Side Chain Choices in a Minibinder for a YprB Protein

A phenylalanine sits on a short helical stretch of our target, the YprB ribonuclease H-like domain-containing protein from the Patescibacteria group. Around its ring gather side chains from the third helix of a 74-residue minibinder.

Target sequence: MNKIIFDIETRNIFADVGSDNPADLDISVLSLYDYKTDKYYSFLQEDFDKMWPFFENADVLITFNGKHFDLPLLQKYAPFDLSRIKHLDIFQKVQESIGRKIGLDTIANQTLGEAKSANGLQAVAWWNEGKVDEIIKYCEKDVEVTKNVYEYAKENKILYFEDRNTKAKTEIKLNPETWEDRENSENDLFGSAGNNEPLTLF

Starting binder: NKNLTEEEKAKVYGILADLAGYDLYADDEKYEEYEKLVEEFAEMARSGASYEELEEKAKKVKEKFYKYMDEFFQ

Modelled complex:
């Protein structure tokens, strides 16, 4: 019904803060696409008061990897519990399908022929240089790429990526008809728990 | 490893659990490289490395973890 797609750029990186917790990073720009108005919007932290109505009125939040990254980070700024809003994480859907962590760049490139114009490290550099307009352009482009990947997946029930070992364009079969019924259910059960082989050190 | 006290052995197990339990977001090549670094730490511990050597190795492995995380999310 009401859907928004969003992405976040940060002022800093995990290596700088010495943590793997996204909430220890600081937001530079949040950009979103609102299906209701068919427009892109971008917000700096001082503008977040104007941003929250988009989230409060959304029936579904759509991200790429927002469950692990964008939402934990955004929550520290939010005056309400973001987890109350239904969330469709395309990264999670890809991981549920093939058991692998696949980045947006290869999916967008192999599925749509789209290339990203920059990366998040460039966005951090732009923040340090005061080039906020460049960050906004990059962040809105990432939202557009996410939107195009989402729409392709819904229509075609498939995405593609390049397998780094074989260099082959590889299929990711998806079940978008079930996306309304499922949210965040399997990632913690399978992705976190699969690494505990017994180690005998001593 | 005969060079570790029982307290140090417990700390080494804790370090290994942390290194192996991090949820690394990286492409397949970087993921395989990280797994190899964790195994190198474990092998150093089996082979009699001192606690100080193990701490220094763990620091280097963790630095690679953050580097690969930043490359993936960026």
């Amino acid at each position: 019904m009401n859907k928004i797609i969003f992405d976040i750029e940060t002022r800093n990186i995990f290596a700088d803060v010495g943590s793997d917790n996204p909430a220890d990073l600081d937001i530079s720009v949040l950009s979103l696409y609102d299906y209701k108005t068919d427009k892109y919007y971008s917000f700096l932290q001082e503008d977040f008061d104007k941003m929250w109505p988009f989230f409060e009125n959304a029936d579904v939040l759509i991200t790429f990897n927002g469950k692990h990254f964008d939402l934990p980070l955004l929550q520290k700024y939010a005056p309400f519990d973001l987890s109350r809003i239904k969330h469709l994480d395309i990264f999670q859907k890809v991981q549920e399908s093939i058991g692998r962590k696949i980045g947006l760049d290869t999916i967008a490139n192999q599925t749509l022929g789209e290339a990203k114009s920059a990366n998040g490290l460039q966005a951090v550099a732009w923040w340090n240089e005061g080039k906020v307009d460049e960050i906004i352009k990059y962040c809105e482009k990432d939202v557009e790429v996410t939107k195009n990947v989402y729409e392709y997946a819904k229509e075609n029930k498939i995405l593609y990526f390049e397998d780094r070992n074989t260099k082959a364009k590889t299929e990711i079969k998806l079940n978008p008809e079930t996306w309304e019924d499922r949210e965040n259910s399997e990632n913690d059960l399978f992705g976190s728990a699969g690494n505990n082989e017994p180690l005998t050190l001593f | 490893n005969k060079n570790l006290t029982e307290e140090e052995k417990a700390k080494v197990y804790g370090i290994l659990a942390d290194l192996a339990g991090y949820d690394l977001y990286a492409d397949d090549e970087k993921y395989e490289e990280y797994e190899k670094l964790v195994e190198e730490f474990a092998e150093m511990a089996r082979s009699g490395a001192s606690y100080e050597e193990l701490e220094e190795k763990a620091k280097k492995v963790k630095e690679k973890f953050y580097k690969y995380m930043d490359e993936f999310f960026q």

That ring is target Phe14. Elsewhere, acidic binder residues meet target Arg100, Lys101 and Arg164, while the binder's first helix lies against the target's tail, Leu199 to Phe202. Every verdict on binding, like every structure here, is computed rather than measured. Each step mutates the parent sequence, the best design so far, and only a variant that comes out ahead replaces it.

What happens with Y13Q/Q74F, in helix 1 and at the binder's C-terminus?

Result: Predicted affinity increases, and both mutations enter the parent sequence. Gln74 touched target Gly120 and Leu121. Phe74 keeps these contacts, including a backbone hydrogen bond to the glycine, and adds target Thr10, Ile13, Phe14 and Phe69. Binder Gln13 stays against target Leu201 but gives up the tyrosine's contacts with Phe202. Filling a largely hydrophobic pocket probably explains the gain, though the mutations are not separated.

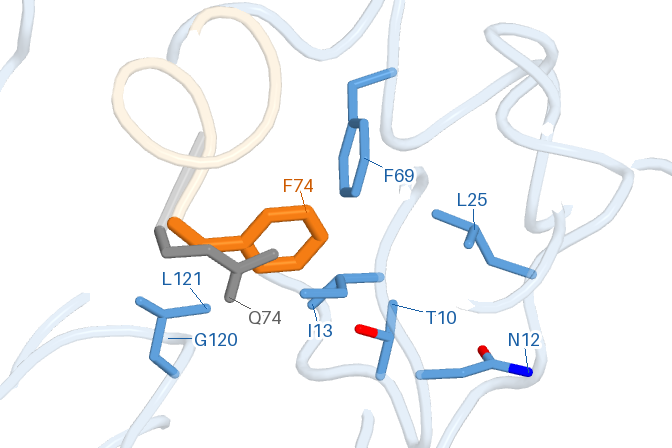
Q74F, with the old side chain gray, the new one orange, and target residues including Ile13, Phe69 and Leu121 blue. Dashes in these pictures mark polar contacts in a single prediction; only those that persist from model to model count as bonds in the text.

How does L16Y, in helix 1, compare?

Result: Predicted binding is about the same, so the parent sequence stays. Tyrosine lies against target Leu199 and Leu201 just as leucine did, suggesting that the tail accepts either shape.

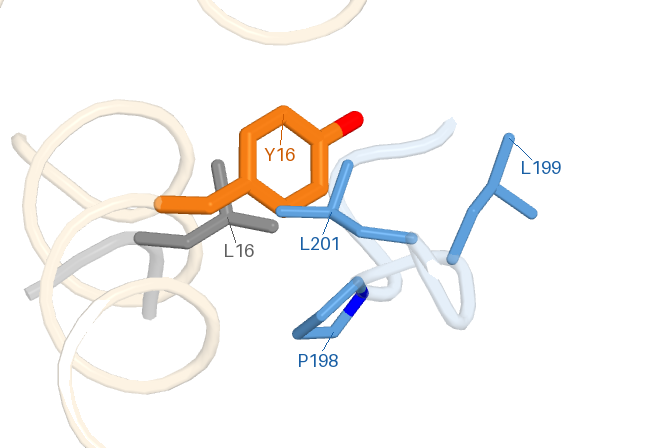
L16Y beside target Pro198, Leu199 and Leu201.

What should we expect of K9T/F74D, near opposite ends of the binder?

Result: The variant falls far behind in the prediction. Thr9 loses the lysine's contact with target Phe202. Asp74 makes hydrogen bonds with target Lys116 and Tyr138, but abandons the ring's hydrophobic contacts and sits near target Asp142. Lost packing and repulsion between the acids may both contribute.

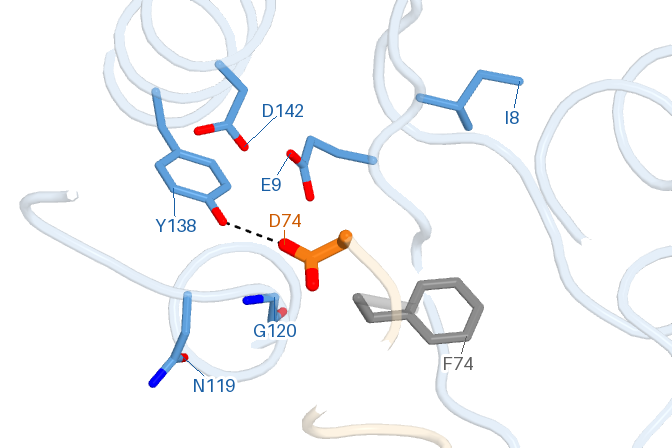
F74D near target Gly120, Tyr138 and Asp142, with the old binder laid onto the new pose.

Suppose helix 1 gains a ring and helix 3 loses one: how does Q13F/F72K fare?

Result: It scores far below the parent sequence. Previously, binder Gln13 touched target Leu201, and binder Phe72 rested on target Phe91 and Lys101. The variant cannot be placed reliably, so no new contacts explain the outcome. A lysine facing target Lys101 could be unfavorable, but that is conjecture.

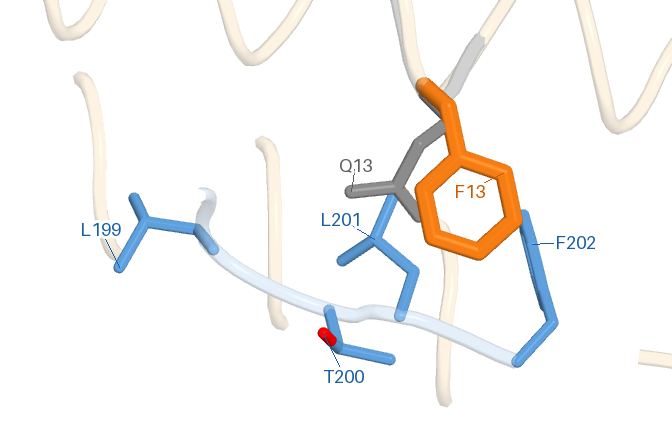
Q13F beside target Leu199 to Phe202, with the variant laid onto the earlier design's pose.

What does F65R do in helix 3?

Result: It is predicted to improve binding and is carried forward. Phe65 lay against target Asp20, and Arg65 forms a salt bridge with that same residue. A positive side chain plausibly suits a carboxylate better than a nonpolar ring does. Binder Tyr22 and Met69 also come into contact with this aspartate.

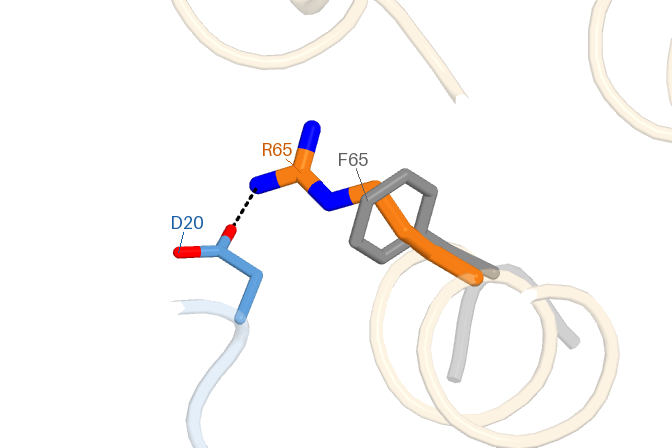
F65R beside target Asp20.

Where does A20Y/Y66Q/F73R land, with one mutation in helix 1 and two in helix 3?

Result: Predicted affinity decreases sharply. Tyr20 reaches target Glu197, where alanine only grazed the tail. Gln66, however, loses the tyrosine's packing against target Ala15 and Asp20 and its hydrogen bond to the Gly18 backbone. Arg73 hydrogen-bonds to target Thr10 and Asn12 but leaves Phe14, as does binder Phe74. The new polar contacts apparently cannot replace the lost packing, though no single mutation can be blamed.

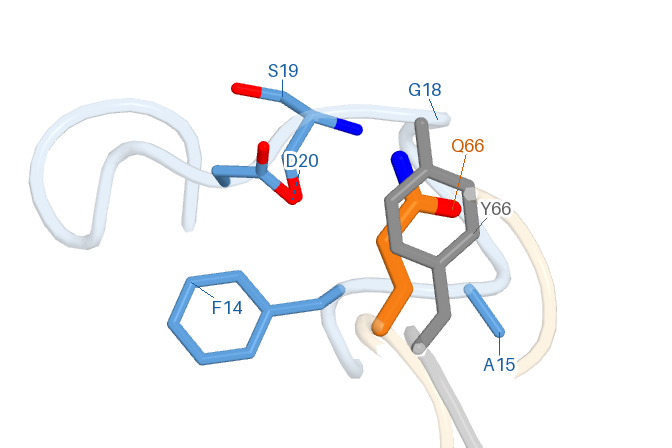
Y66Q among target Phe14, Ala15, Gly18, Ser19 and Asp20.

What follows from L24M/F74R, in the loop after helix 1 and at the C-terminus?

Result: The pair is predicted to impair binding greatly. Met24 makes a backbone hydrogen bond to target Lys101, which leucine only brushed. Arg74 finds hydrogen bonds to target Thr10 and Asn12 but lacks the ring's contacts with Phe14 and Phe69. Binder Gln13 also loses its hydrogen bonds to the target's tail, so the cost may be spread across the interface.

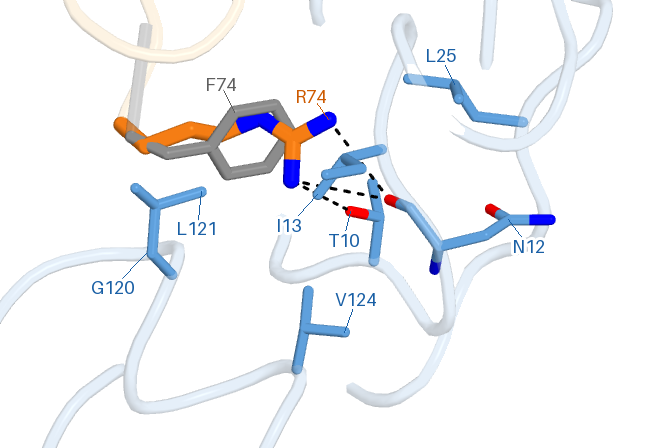
F74R among target Thr10, Asn12, Ile13 and Leu121.

And Y25R/A42L, in that same loop and in helix 2?

Result: This variant comes out far behind in the prediction. Tyr25 nestled against target Asn65, His68, Phe91 and Lys101, with a hydrogen bond to the histidine, whereas Arg25 merely skims target Gln95. Leu42 meets target Leu201 more fully than alanine did, but binder Asp28 loses its salt bridge to target Arg100. Removing the well-connected tyrosine seems the likelier cause.

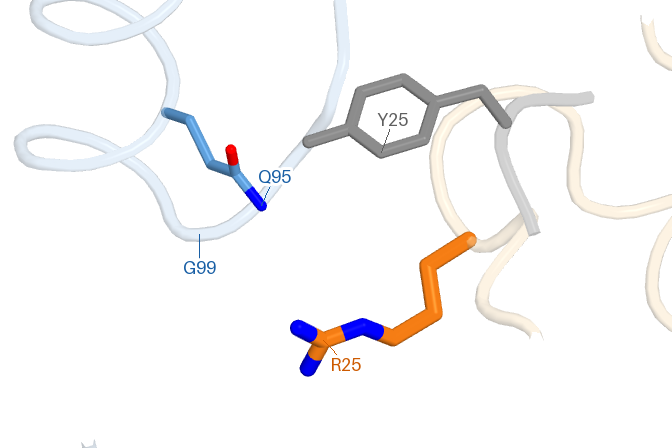
Y25R near target Gln95 and Gly99, with the old binder laid onto the new pose.

What does F74R do by itself?

Result: Predicted affinity decreases. Here the arginine makes only glancing contact with target residues such as Asn119 and Asp142, and the ring's packing is gone. Since this step isolates position 74, it suggests that the pocket prefers a nonpolar ring to a flexible, charged chain. The drop is smaller than it was alongside L24M.

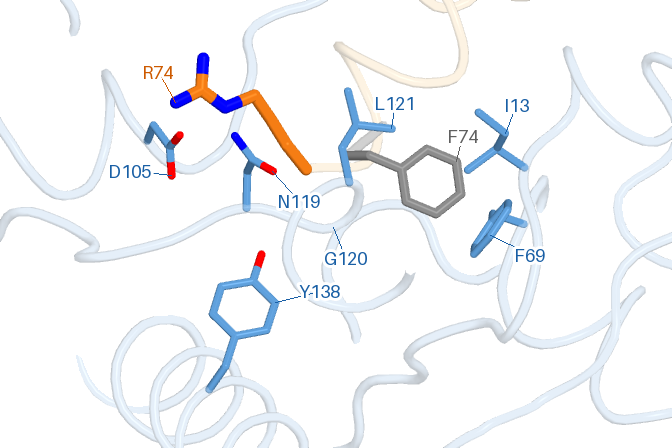
F74R with target Ile13, Phe69, Asn119 and Tyr138.

How does the binder's C-terminal end respond to F72S/F74D?

Result: The variant scores far below the parent sequence. Ser72 has no lasting partner where phenylalanine covered target Phe91 and Lys101. Asp74 forfeits the pocket contacts and hovers near target Asp7, Glu9 and Asp142. Small polar side chains probably leave both surfaces uncovered, and the acidic surroundings may add a penalty.

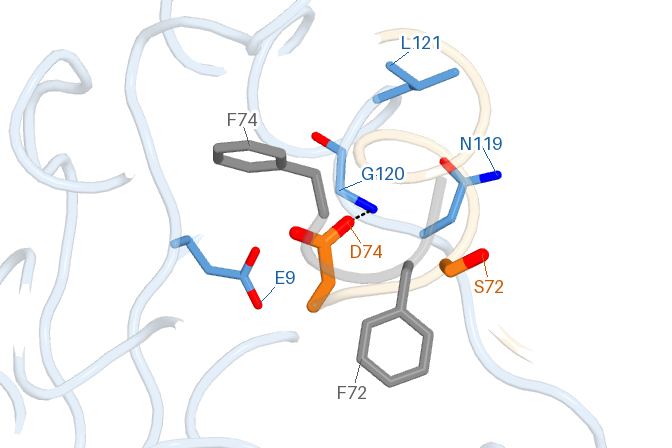
F72S/F74D near target Glu9, Gly120 and Leu121, with the old binder laid onto the new pose.

What about D27V/E29R/F72L, which alters two acids around the start of helix 2 and a ring in helix 3?

Result: A large decrease in affinity is predicted. Val27 touches target Arg100 in place of the aspartate's salt bridge to Arg164, although binder Asp28 picks up that partner. Binder Glu29 had little contact, and Arg29 has none that persists. Leu72 fails to hold target Phe91 and Lys101, hinting that hydrophobicity alone may not suffice there, but the simultaneous charge changes cloud that reading.

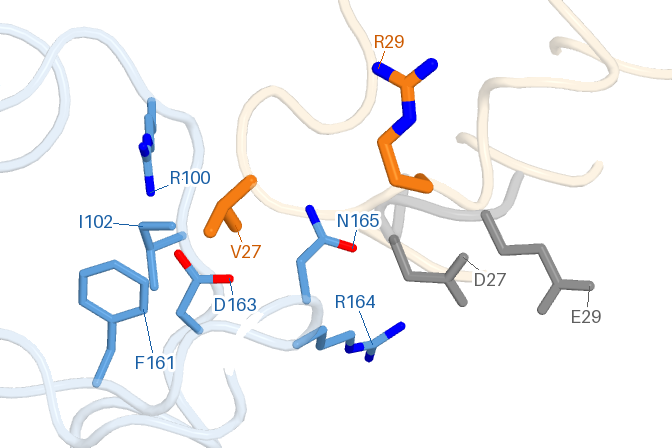
D27V/E29R near target Arg100 and Arg164, with the old binder laid onto the new pose.

What comes of placing aromatic residues in helix 1, the loop and helix 2 with V12F/D23Y/D28W?

Result: Together they are predicted to impair binding severely. Val12 rested on target Phe202, while binder Asp23 and Asp28 formed salt bridges with target Lys101 and Arg100, respectively. All three replacements make only marginal contact, and binder Tyr25 parts from target His68. The added bulk seems to sacrifice charge pairing without fitting the surface.

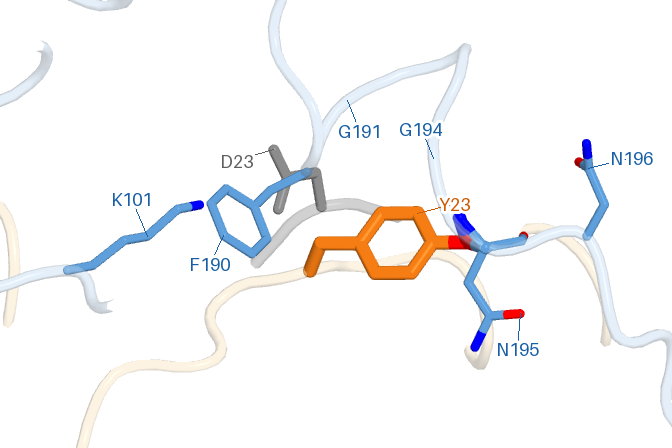
D23Y near target Lys101, Phe190 and Gly191.

Where does F74I, a branched aliphatic residue at the C-terminus, stand?

Result: It comes out behind in the prediction. Ile74 retains target Ile13, Phe69, Gly120 and Leu121, along with the backbone hydrogen bond, but misses Thr10 and Phe14. Isoleucine is suitably nonpolar, yet it probably fills less of the pocket than phenylalanine.

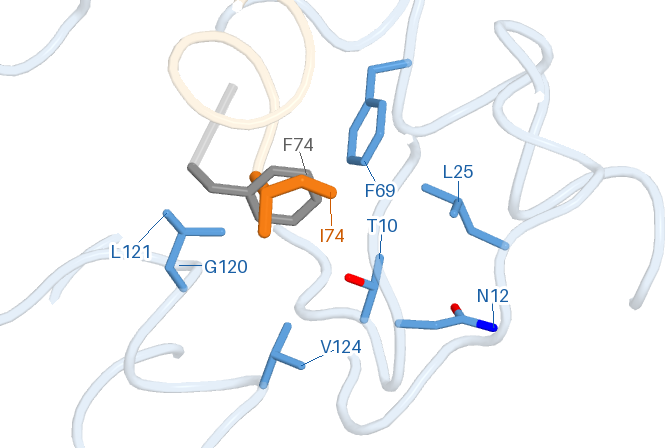
F74I among target Thr10, Phe69, Gly120 and Leu121.

What happens when each helix takes one mutation, in L16Y/R46H/F73I?

Result: The variant scores above the parent sequence and replaces it. Tyr16 adds target Thr200 to the leucine's contacts. His46 rests on target Leu201 and hydrogen-bonds to its backbone, where arginine scarcely reached. Ile73 keeps the ring's contacts with target Phe14 and Phe69. Elsewhere, binder Glu29 gains a salt bridge to target Arg164, while binder Tyr25 loses its hydrogen bond to target His68. A closer fit along the tail may explain the gain. L16Y alone made no clear difference earlier, and the credit here belongs to the combination.

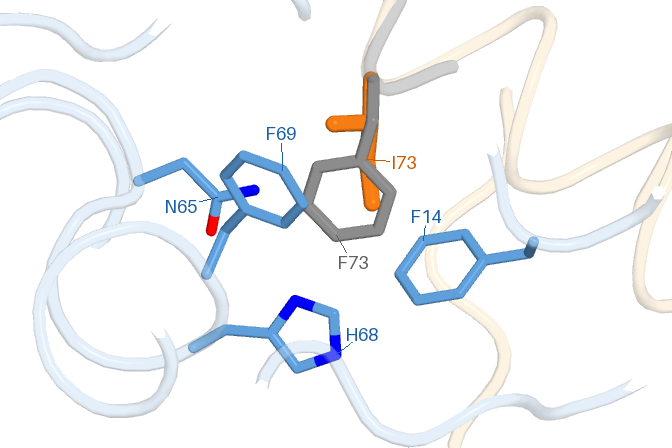
F73I beside target Phe14, Asn65, His68 and Phe69.

How does A26Q/Y66Q/D70M, in the loop and helix 3, turn out?

Result: Predicted affinity decreases steeply. In the parent sequence, Ala26 hardly meets target Lys101, but binder Tyr66 and Asp70 both touch target Phe14 and hydrogen-bond to the nearby backbone. Methionine cannot reproduce the aspartate's bonds, which may matter. The variant's placement is too uncertain, however, to say which contacts survive.

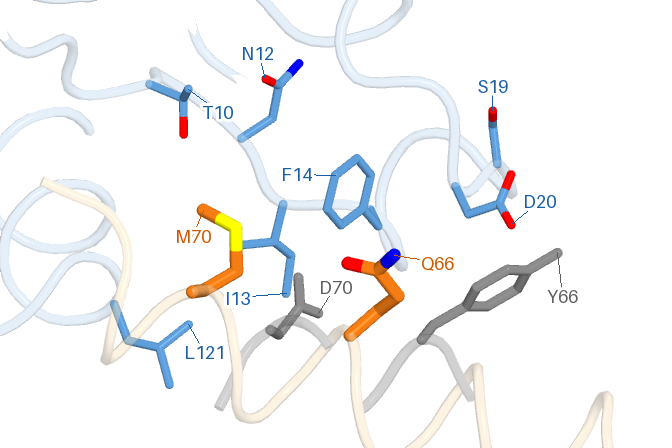
Y66Q/D70M with target Ile13, Phe14, Ser19 and Asp20.

What is the effect of K9Y/L24R/A26K, a ring in helix 1 and two positive charges in the loop?

Result: It scores far below the parent sequence. Tyr9 keeps the lysine's contact with target Phe202. Binder Arg24 only brushes target Lys101, as leucine did, and binder Lys26 loses even the alanine's faint contact. These small changes explain little, but binder Tyr25 also leaves target Asn65 and His68. Positive charge beside a basic patch may be displacing the loop.

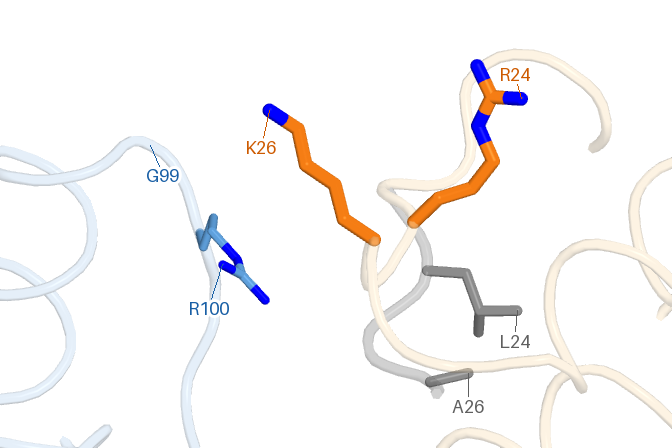
L24R/A26K near target Gly99 and Arg100, with the old binder laid onto the new pose.

The best design overall carries Y13Q/L16Y/R46H/F65R/F73I/Q74F. It comes out far ahead of the start in the prediction, and its interface is modelled with confidence.

Final binder: NKNLTEEEKAKVQGIYADLAGYDLYADDEKYEEYEKLVEEFAEMAHSGASYEELEEKAKKVKEKRYKYMDEFIF

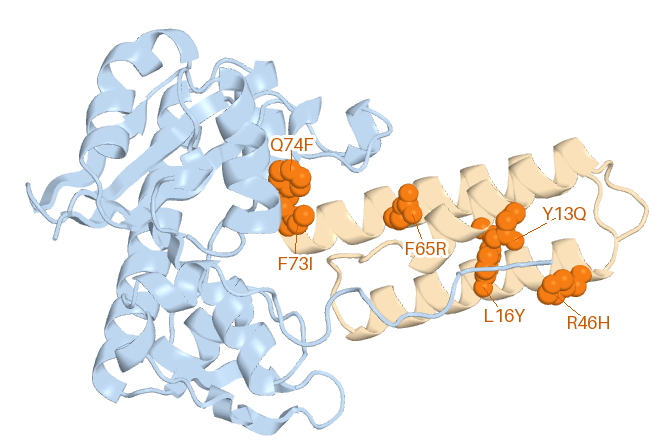
The whole final complex, with the target pale blue, the binder pale orange, and side chains that differ from the start as orange spheres.

What, then, does this target want from a binder? The predictions most directly favor phenylalanine at binder position 74, in the pocket lined by target Ile13, Phe14, Phe69 and Leu121, and arginine at position 65, opposite target Asp20. Steps with several mutations lend less direct support to binder Tyr25 and Phe72 as rings against target Phe91 and Lys101, and to binder Tyr66 and Asp70 as partners for the target's backbone. Binder position 73 accommodates a hydrophobic phenylalanine or isoleucine.

The favored design also offers acids at positions 23, 28 and 29 to target Lys101, Arg100 and Arg164. Along the target's tail, it combines packing and hydrogen bonds through binder Gln13, Tyr16 and His46. The predictions argue against charge of either sign at binder position 74. More tentatively, they disfavor removing the rings at 25, 66 and 72, trading the acids for bulky side chains, and adding positive charge to the loop that faces the target's basic patch.